The target is a SET domain-containing protein-lysine N-methyltransferase from Nitrospinota, possibly just one domain of it.

Target sequence: MKLKEGDSLFDPMSRNNGEVTKIINHPNGKLVTIRWRVDDHLPHDTEHFYSKIVKSIKKGEIEHTPSSEN

Starting nanobody, numbered sequentially rather than by an antibody scheme: QVKLEESGGGSVQAGGSLRLSCAASGHIDSNKIMGWFRQVPGKEREGVARIHIGDGRTWYADSVRDRFTISQDNAKNTVYLQMNSLKLEDTAIYYCTLWDSIFSVLFYEQGVWGQGTQVTVSS

Backbone model:
Amino acid sequence: MKLKEGDSLFDPMSRNNGEVTKIINHPNGKLVTIRWRVDDHLPHDTEHFYSKIVKSIKKGEIEHTPSSEN
Amino acid sequence: QVKLEESGGGSVQAGGSLRLSCAASGHIDSNKIMGWFRQVPGKEREGVARIHIGDGRTWYADSVRDRFTISQDNAKNTVYLQMNSLKLEDTAIYYCTLWDSIFSVLFYEQGVWGQGTQVTVSS
Repeated sequence: MKLKEGDSLFDPMSRNNGEVTKIINHPNGKLVTIRWRVDDHLPHDTEHFYSKIVKSIKKGEIEHTPSSEN
Repeated sequence: QVKLEESGGGSVQAGGSLRLSCAASGHIDSNKIMGWFRQVPGKEREGVARIHIGDGRTWYADSVRDRFTISQDNAKNTVYLQMNSLKLEDTAIYYCTLWDSIFSVLFYEQGVWGQGTQVTVSS
């Protein structure tokens, strides 16, 4: 499976809703920025290696919903 | 800052059971997630089980599903990991973790970690 900008992520344990906002190519792997939204909190951004996100999806820790655009 | 203290590790024969405990040194509010990771020397840490303190939602790794059960005792600020039908491959250092659910699991390294407890399963 493939992550792209605009894709949705969901963490069911925290009920955190994420959007992939940016993917940057880097020699040591792609870096992915996710904007998270949780209930009463302001949105916050996190940055992770692409491979870490894919591993979490495969383990069932994070749910991935591809966007219709691409 | 909250500290975590694991106990209950040890040696057991394959097919046996162990119960790990993780006591927090202070109050654990309802927006926290507690859980267990394990690490075999030379390999990456892997998630084992997690529980959301506020509503009791759980997550289990596929390798332990149906054999391990995570539970909580909120009055004691403690979570437990009941480990049944233990296999040789369950041998590892088990770490208790705690983090704020405002963050996704992708941030697990930034949470609070215990010192670890050894579980050894022999044939």

Nothing here is measured in a lab: all structures and binding effects are computational predictions.

Do the nanobody mutations isoleucine 102 to valine and phenylalanine 107 to tryptophan weaken or strengthen predicted binding? Neither; it's steady. Both sit in the CDR3 loop. Val102 keeps the backbone hydrogen bond to the target's Asn16 and rests against its Val38 and His41. Phe107 lay against the target's Thr46 and His48, whereas tryptophan only grazes His48, so that contact may be dispensable. The starting design remains the current lead.

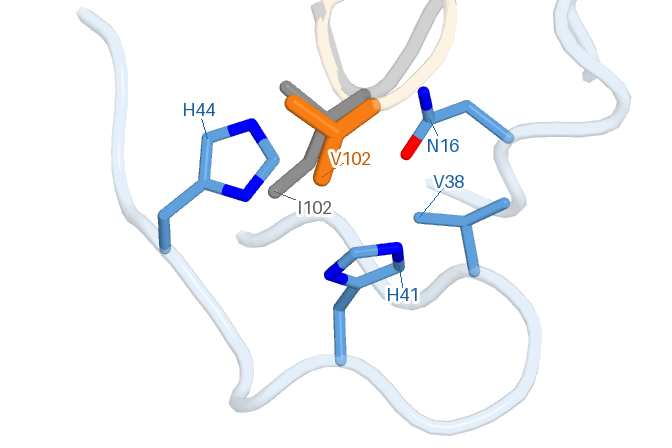
Isoleucine 102 to valine near the target's Asn16, Val38 and His41, with the old side chain gray, the new one orange and target residues blue. Here and below, any dashes link polar atoms that lie close in one sampled model; the description keeps to bonds found in a majority of the models.

Does the candidate with valine 105 to tryptophan and glutamate 109 to tryptophan lose affinity? Yes, a large loss is predicted, and the complex can't be modelled reliably. In CDR3, Val105 made a backbone hydrogen bond to the target's Asp11 and touched its Ile62, while Glu109 formed a salt bridge with its Lys52. Two bulky rings may crowd the loop, and neither supplies the lost charge.

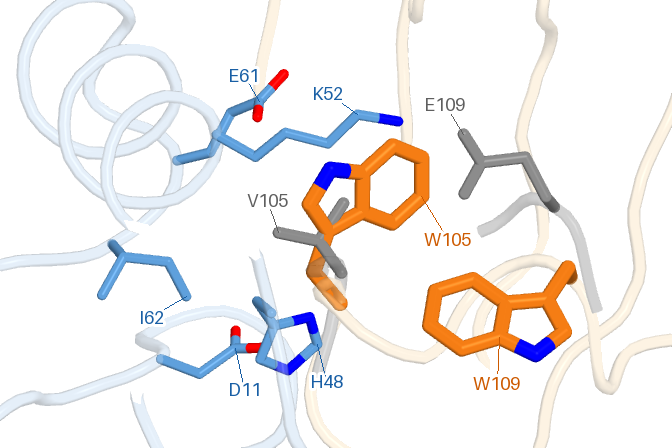
Tryptophans at 105 and 109, with the target's Asp11, Lys52 and Ile62.

True or false: phenylalanine 107 to leucine plus tyrosine 108 to isoleucine makes a weaker binder. False, it is predicted to be stronger. Leu107 still meets the target's Thr46 and His48. Ile108 gives up the tyrosine's contact with the target's Lys52, which the binder's Leu106 now picks up, while Val105 slips off the target's Ile62. Shedding two aromatic rings may let CDR3 settle better, though neither mutation can be credited alone. This candidate becomes the current lead.

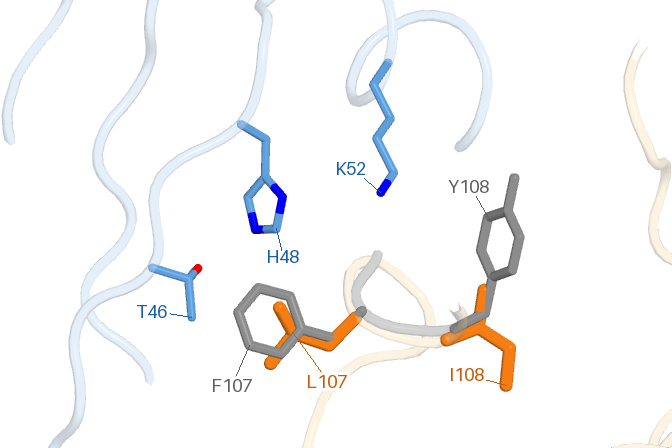
Leucine at 107 and isoleucine at 108, with the target's Thr46, His48 and Lys52.

Would swapping the current lead for a candidate with isoleucine 51 to tryptophan, threonine 58 to isoleucine and leucine 106 to isoleucine improve our hit? No, it's a major predicted setback. The two CDR2 positions only brush the target's Met13, before and after. Leu106, however, nestles among the target's Trp36, His48, Lys52, Ile53 and Ile62, and isoleucine loses the packing with Lys52 and Ile53. Branching closer to the backbone may fit this pocket poorly. The salt bridge from the binder's Asp55 to the target's Arg15 also disappears.

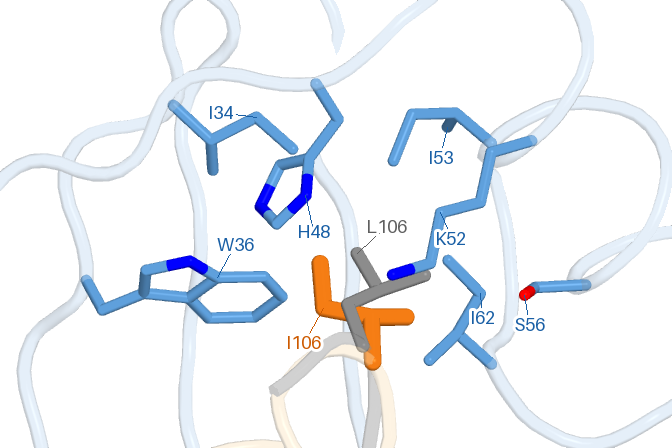
Leucine 106 to isoleucine among the target's Trp36, His48, Lys52, Ile53 and Ile62.

Does a candidate with isoleucine 33 to arginine, arginine 57 to leucine and serine 104 to tyrosine hold on more tightly? Seemingly not; its predicted grip loosens sharply, leaving no trustworthy binding position. CDR1's Ile33 lay against the target's Met13 and Ser14. CDR2's Arg57 hydrogen-bonded to the backbone of the target's Pro12 and Met13, which a leucine side chain cannot do. CDR3's little Ser104 hydrogen-bonded to the target's Asp11 beside its Trp36, where tyrosine may not fit. Any of the three could be responsible.

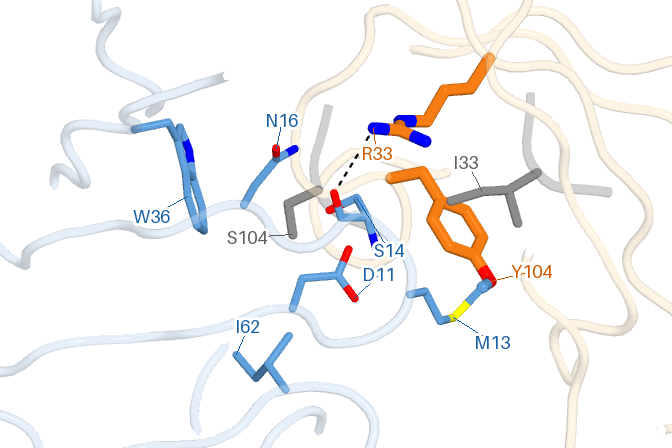
Tyrosine at 104 and arginine at 33, with the target's Asp11, Met13, Ser14 and Trp36.

What verdict would you give arginine 50 to lysine with phenylalanine 103 to leucine? Unfavourable; predicted binding goes down. In CDR2, lysine preserves the salt bridge to the target's Glu61, but leans on its Met13 instead of lying along Glu61. In CDR3, Leu103 loses the phenylalanine's contact with the target's His44, and neighbouring Ser104 no longer presses against the target's Asp11. Keeping the charge pair is apparently not enough.

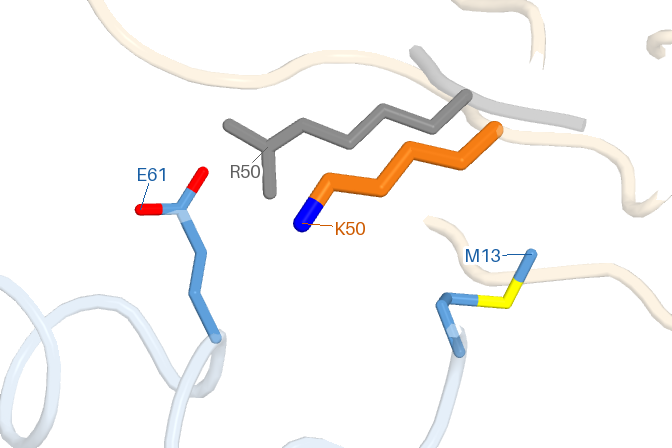
Arginine 50 to lysine beside the target's Met13 and Glu61.

Do isoleucine 102 to alanine, phenylalanine 103 to valine and leucine 106 to alanine weaken or strengthen binding? They greatly weaken it in the prediction, and no dependable complex emerges. All three shrink hydrophobic CDR3 side chains: Ile102 met the target's Val38 and His41, Phe103 its His44, and Leu106 filled the pocket by its Trp36. The likely cost is lost buried surface.

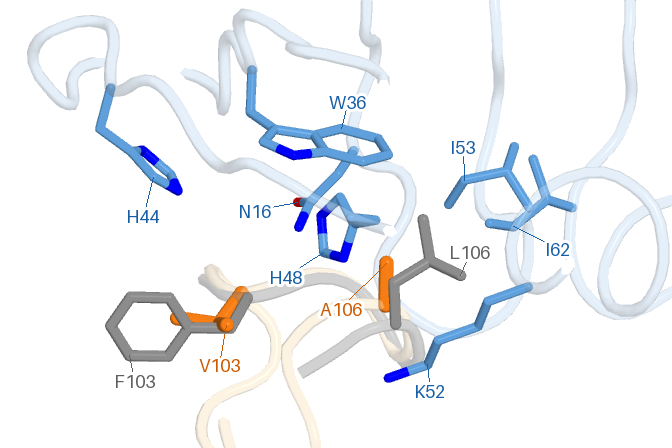
Alanine at 106 and valine at 103, with the target's Trp36, His44, His48 and Ile62.

Does the candidate with isoleucine 51 to tyrosine, histidine 52 to phenylalanine and arginine 57 to tyrosine lose affinity? Yes, the modelled loss is severe, and its placement is uncertain. The binder's Ile51 and His52 hardly reached the target's Met13, but Arg57 lay along Met13 and Arg15 and bonded to the target's backbone. Those bonds may be worth more than relief from having two positive arginines side by side, although three new rings could also distort CDR2.

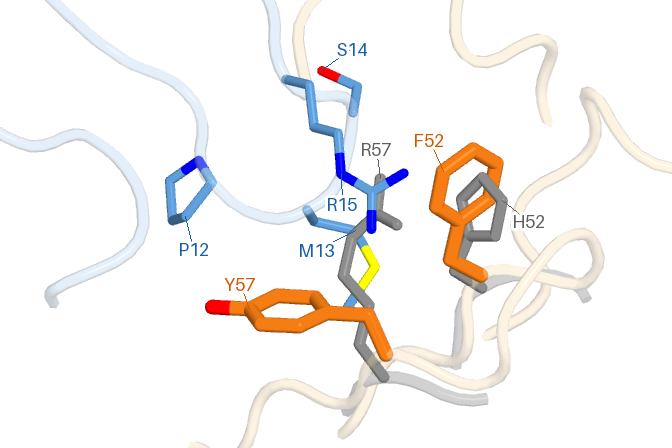
Tyrosine at 57 and phenylalanine at 52, facing the target's Pro12 through Arg15.

True or false: isoleucine 51 to asparagine plus glutamate 109 to aspartate makes a weaker binder. False; predicted binding barely shifts. Position 51 stays at the fringe of the target's Met13, and the shorter Asp109 still forms the salt bridge with its Lys52. Charge seems to matter more than reach here. The current lead is unchanged.

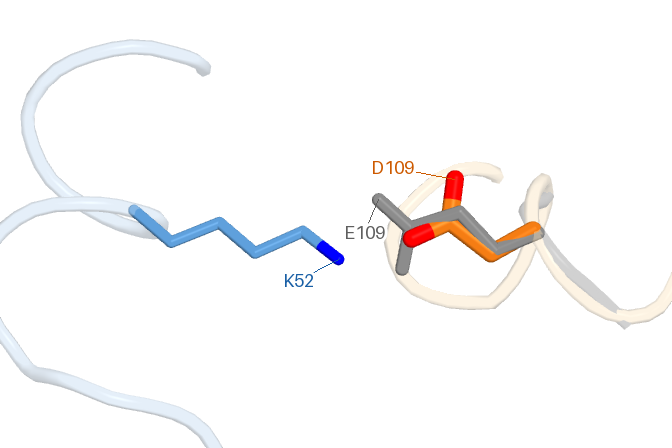
Glutamate 109 to aspartate opposite the target's Lys52.

Would moving to serine 104 to tyrosine and leucine 106 to proline improve our hit? No, a large setback is predicted. Tyr104 loses the hydrogen bond to the target's Asp11 and leaves its Trp36 for Met13 and Ser14. Pro106 retains only the target's Ile62 from the leucine's pocket, adding Glu61. The backbone hydrogen bond to the target's Lys52 goes too, plausibly because proline has no amide hydrogen to donate.

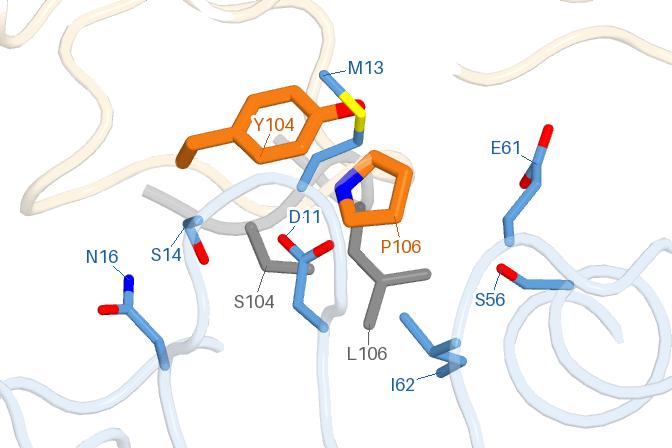
Proline at 106 and tyrosine at 104, with the target's Asp11, Met13, Glu61 and Ile62.

Does a candidate with tryptophan 99 to valine, leucine 107 to serine and glycine 111 to alanine hold on more tightly? Seemingly yes, and by a wide predicted margin. The contacts don't really explain it. CDR3 positions 99 and 111 make no lasting contact with the target before or after, and Ser107 only skims the target's Thr46 and His48, where leucine sat snugly. The binder's Val105 gains the target's Glu61 and Ile62, but Arg50 loses its salt bridge to Glu61 and Phe103 leaves the target's His44. Perhaps the trio favours a better loop shape. All three carry forward in the new current lead.

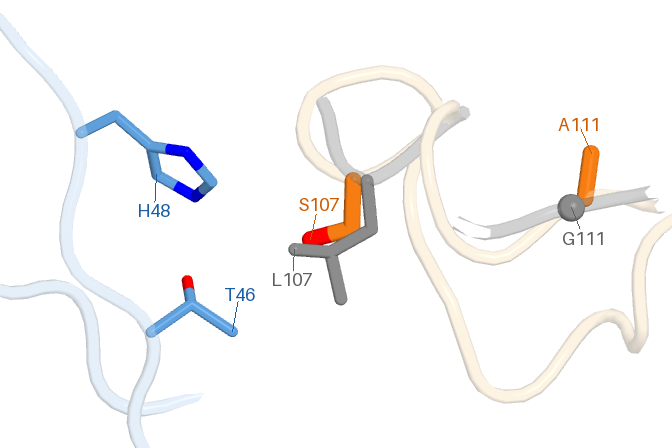
Leucine 107 to serine and glycine 111 to alanine, with the target's Thr46 and His48.

What verdict would you give phenylalanine 103 to arginine with serine 104 to glycine? Strongly unfavourable; predicted binding plunges. Position 103 has only glancing contacts either way. Glycine gives up the serine's fit against the target's Asp11 and Trp36 and may make the loop floppier. The binder's Ser101 also comes away from the target's Ser14.

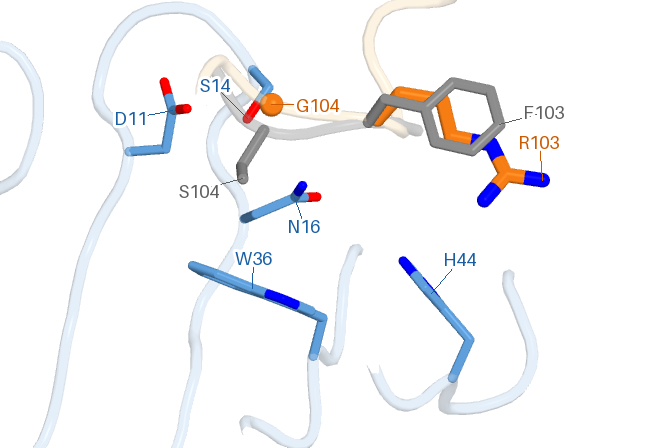
Glycine at 104 and arginine at 103, with the target's Asp11, Ser14, Asn16 and Trp36.

Do arginine 57 to proline and phenylalanine 103 to serine weaken or strengthen binding? The prediction is a steep weakening. Proline loses the arginine's hydrogen bonds to the target's backbone and scarcely reaches its Met13 and Arg15. Ser103 remains peripheral, while the binder's Ser101 and Leu106 lose packing with the target's Ser14 and Lys52, respectively. Again, the long, hydrogen-bonding arginine looks hard to replace.

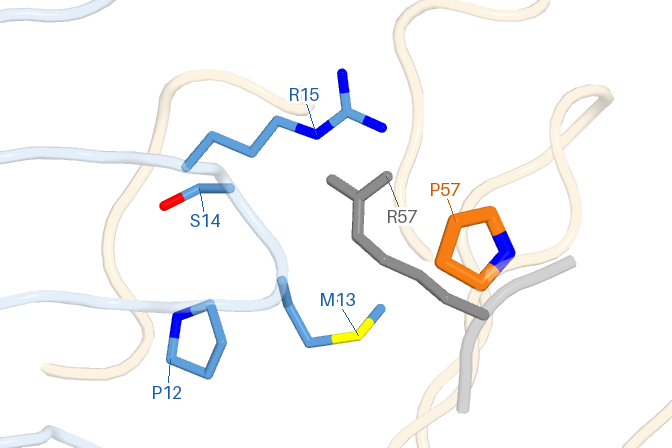
Arginine 57 to proline beside the target's Pro12, Met13 and Arg15.

Does the candidate with isoleucine 33 to tyrosine, tryptophan 59 to histidine and glutamate 109 to proline lose affinity? Yes, heavily, according to a prediction that finds no convincing bound arrangement. CDR2's Trp59 covered the target's Met13, Gly60 and Glu61 and hydrogen-bonded to the Gly60 backbone, a span histidine probably can't match. Proline cannot form a salt bridge with the target's Lys52, and Tyr33 adds bulk near its Met13, so the blame can't be divided.

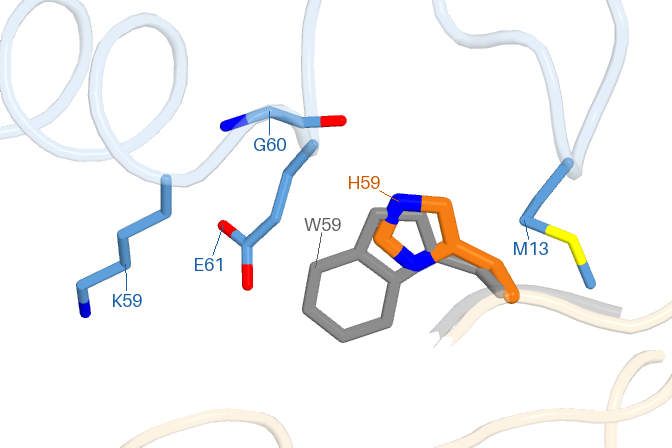
Tryptophan 59 to histidine, laid onto the earlier design's pose, with the target's Met13, Gly60 and Glu61.

True or false: arginine 50 to tyrosine, serine 104 to methionine and valine 105 to alanine make a weaker binder. True, it is predicted to be much weaker, with no credible docking. Arg50 was only marginally engaged in the current lead, which casts suspicion on CDR3. Methionine may be too long for the space by the target's Asp11 and Trp36, and alanine too short to cover its Glu61 and Ile62.

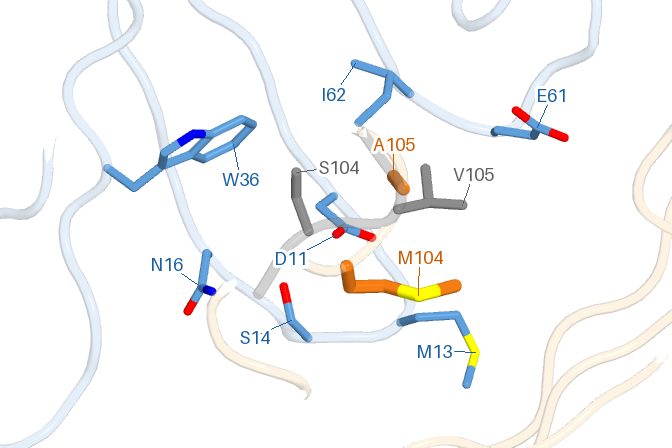
Methionine at 104 and alanine at 105, with the target's Asp11, Trp36, Glu61 and Ile62.

Would a candidate with histidine 52 to leucine and tryptophan 59 to threonine improve on the current lead? No, it's a big step back in predicted binding. Position 52 remains barely within reach of the target's Met13. Thr59 keeps Met13 but loses the target's Gly60 and Glu61, hydrogen bond included, and the binder's Arg57 stops packing against Met13. This suggests the broad tryptophan ring supports more than its own contacts.

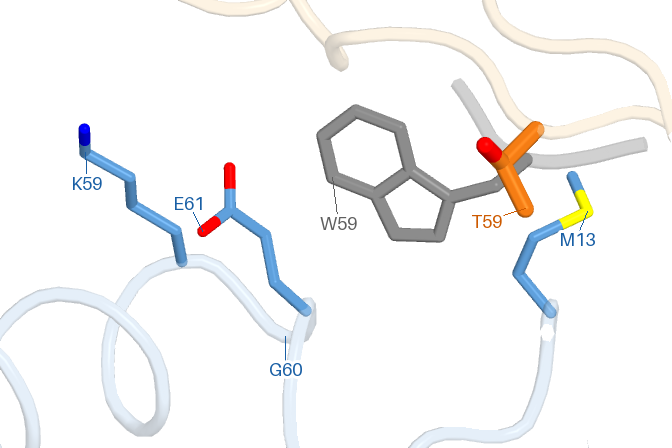
Tryptophan 59 to threonine near the target's Met13, Gly60 and Glu61.

Does a candidate with serine 104 to leucine and leucine 106 to histidine hold on more tightly? Seemingly not; the modelled grip is far looser, and the binder can't be placed with confidence. Leucine probably crowds the serine's niche by the target's Asp11, while histidine brings a polar ring to the largely hydrophobic pocket lined by its Trp36, Ile53 and Ile62.

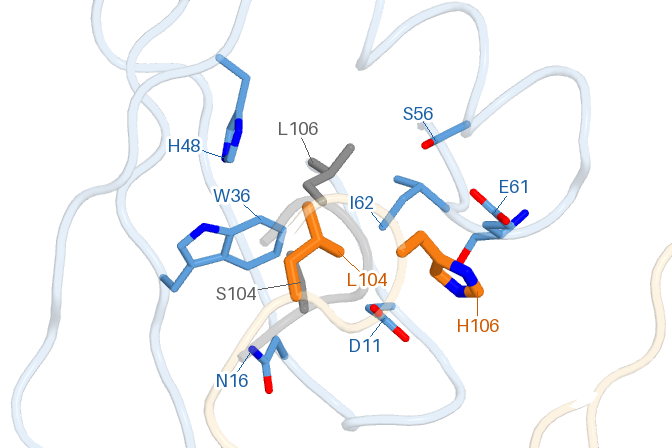
Histidine at 106 and leucine at 104, laid onto the earlier design's pose, with the target's Asp11, Trp36, His48 and Ile62.

What verdict would you give valine 105 to isoleucine, leucine 106 to isoleucine and serine 107 to glycine? Very unfavourable; predicted binding drops a long way. Ile105 loses the target's Ile62 and the backbone bond to its Asp11. Ile106 again misses the target's Lys52 and Ile53, and loses the backbone bonds to its His48 and Lys52. Gly107 makes no persistent contact, and Glu109's salt bridge breaks. Modest changes together appear to unseat this stretch of CDR3.

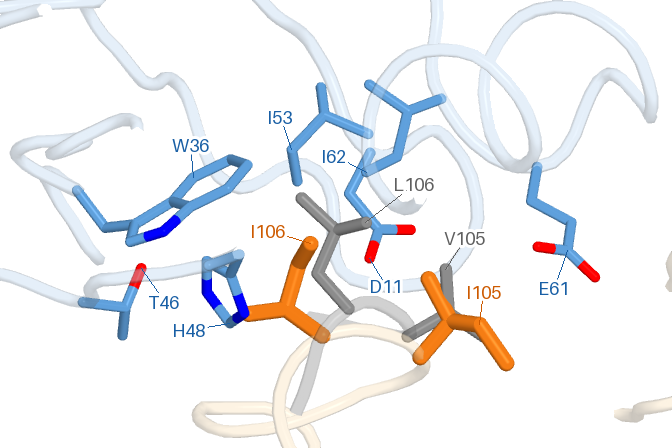
Isoleucines at 105 and 106, with the target's Asp11, Trp36, Ile53 and Ile62.

Do phenylalanine 103 to methionine and serine 107 to threonine weaken or strengthen predicted binding? They weaken it. Both positions touch the target only lightly before and after, so their own contacts explain little. Nearby, the binder's Ser101 loses the target's Ser14, and Ser104 trades packing against its Asp11 for a hydrogen bond, hinting at a shifted loop.

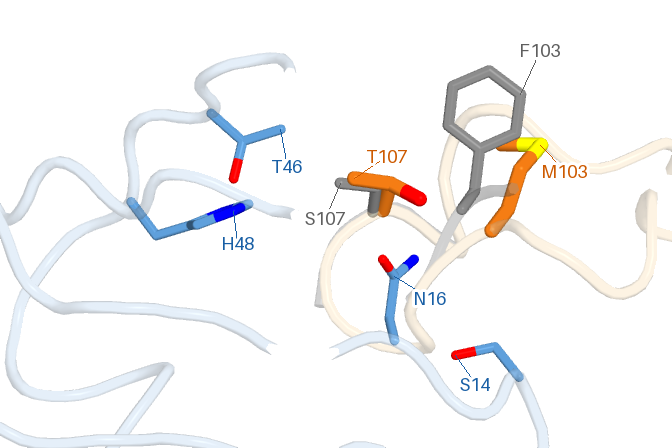
Methionine at 103 and threonine at 107, with the target's Ser14, Asn16, Thr46 and His48.

The best design overall is the current lead, carrying Val99, Ser107, Ile108 and Ala111. It is predicted to bind far better than the start, with a confidently modelled interface.

Final sequence: QVKLEESGGGSVQAGGSLRLSCAASGHIDSNKIMGWFRQVPGKEREGVARIHIGDGRTWYADSVRDRFTISQDNAKNTVYLQMNSLKLEDTAIYYCTLVDSIFSVLSIEQAVWGQGTQVTVSS

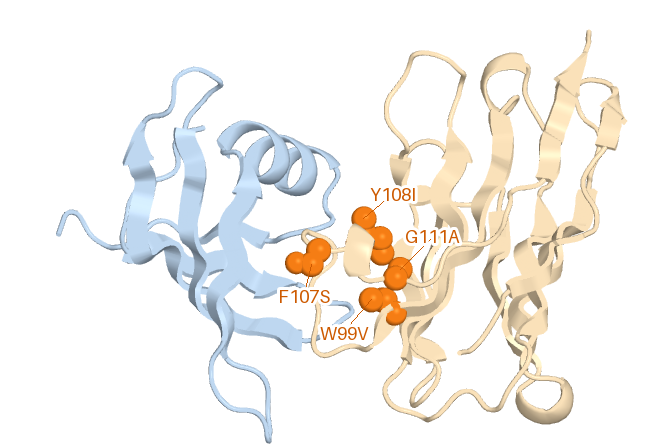
The final complex, with the target pale blue, the binder pale orange and side chains that differ from the start as orange spheres.

So what does this target want? Mutations always came in groups, so single-position advice is inference. In CDR3, the predictions favor Leu106 in the pocket formed by the target's Trp36, His48, Lys52, Ile53 and Ile62, preceded by a small Ser104 and a compact Val105 at the target's Asp11. They accept isoleucine or valine at 102, and either acidic residue at 109 opposite the target's Lys52. Phe103 is worth keeping despite its light contact.

Around the target's Met13, they favor the binder's hydrophobic Ile33, hydrogen-bonding Arg57 and broad Trp59. Salt bridges from the binder's Asp55 and framework Glu44 to the target's Arg15 and Lys55 persist, though neither residue was mutated.

The predicted gains come with smaller side chains at 99, 107 and 108, plus alanine at 111, which suggests loop fit matters more than added contact there. What the predictions disfavor is bulk or glycine at 104, replacing Val105 or Leu106 even with close relatives, and giving up Arg57 or Trp59.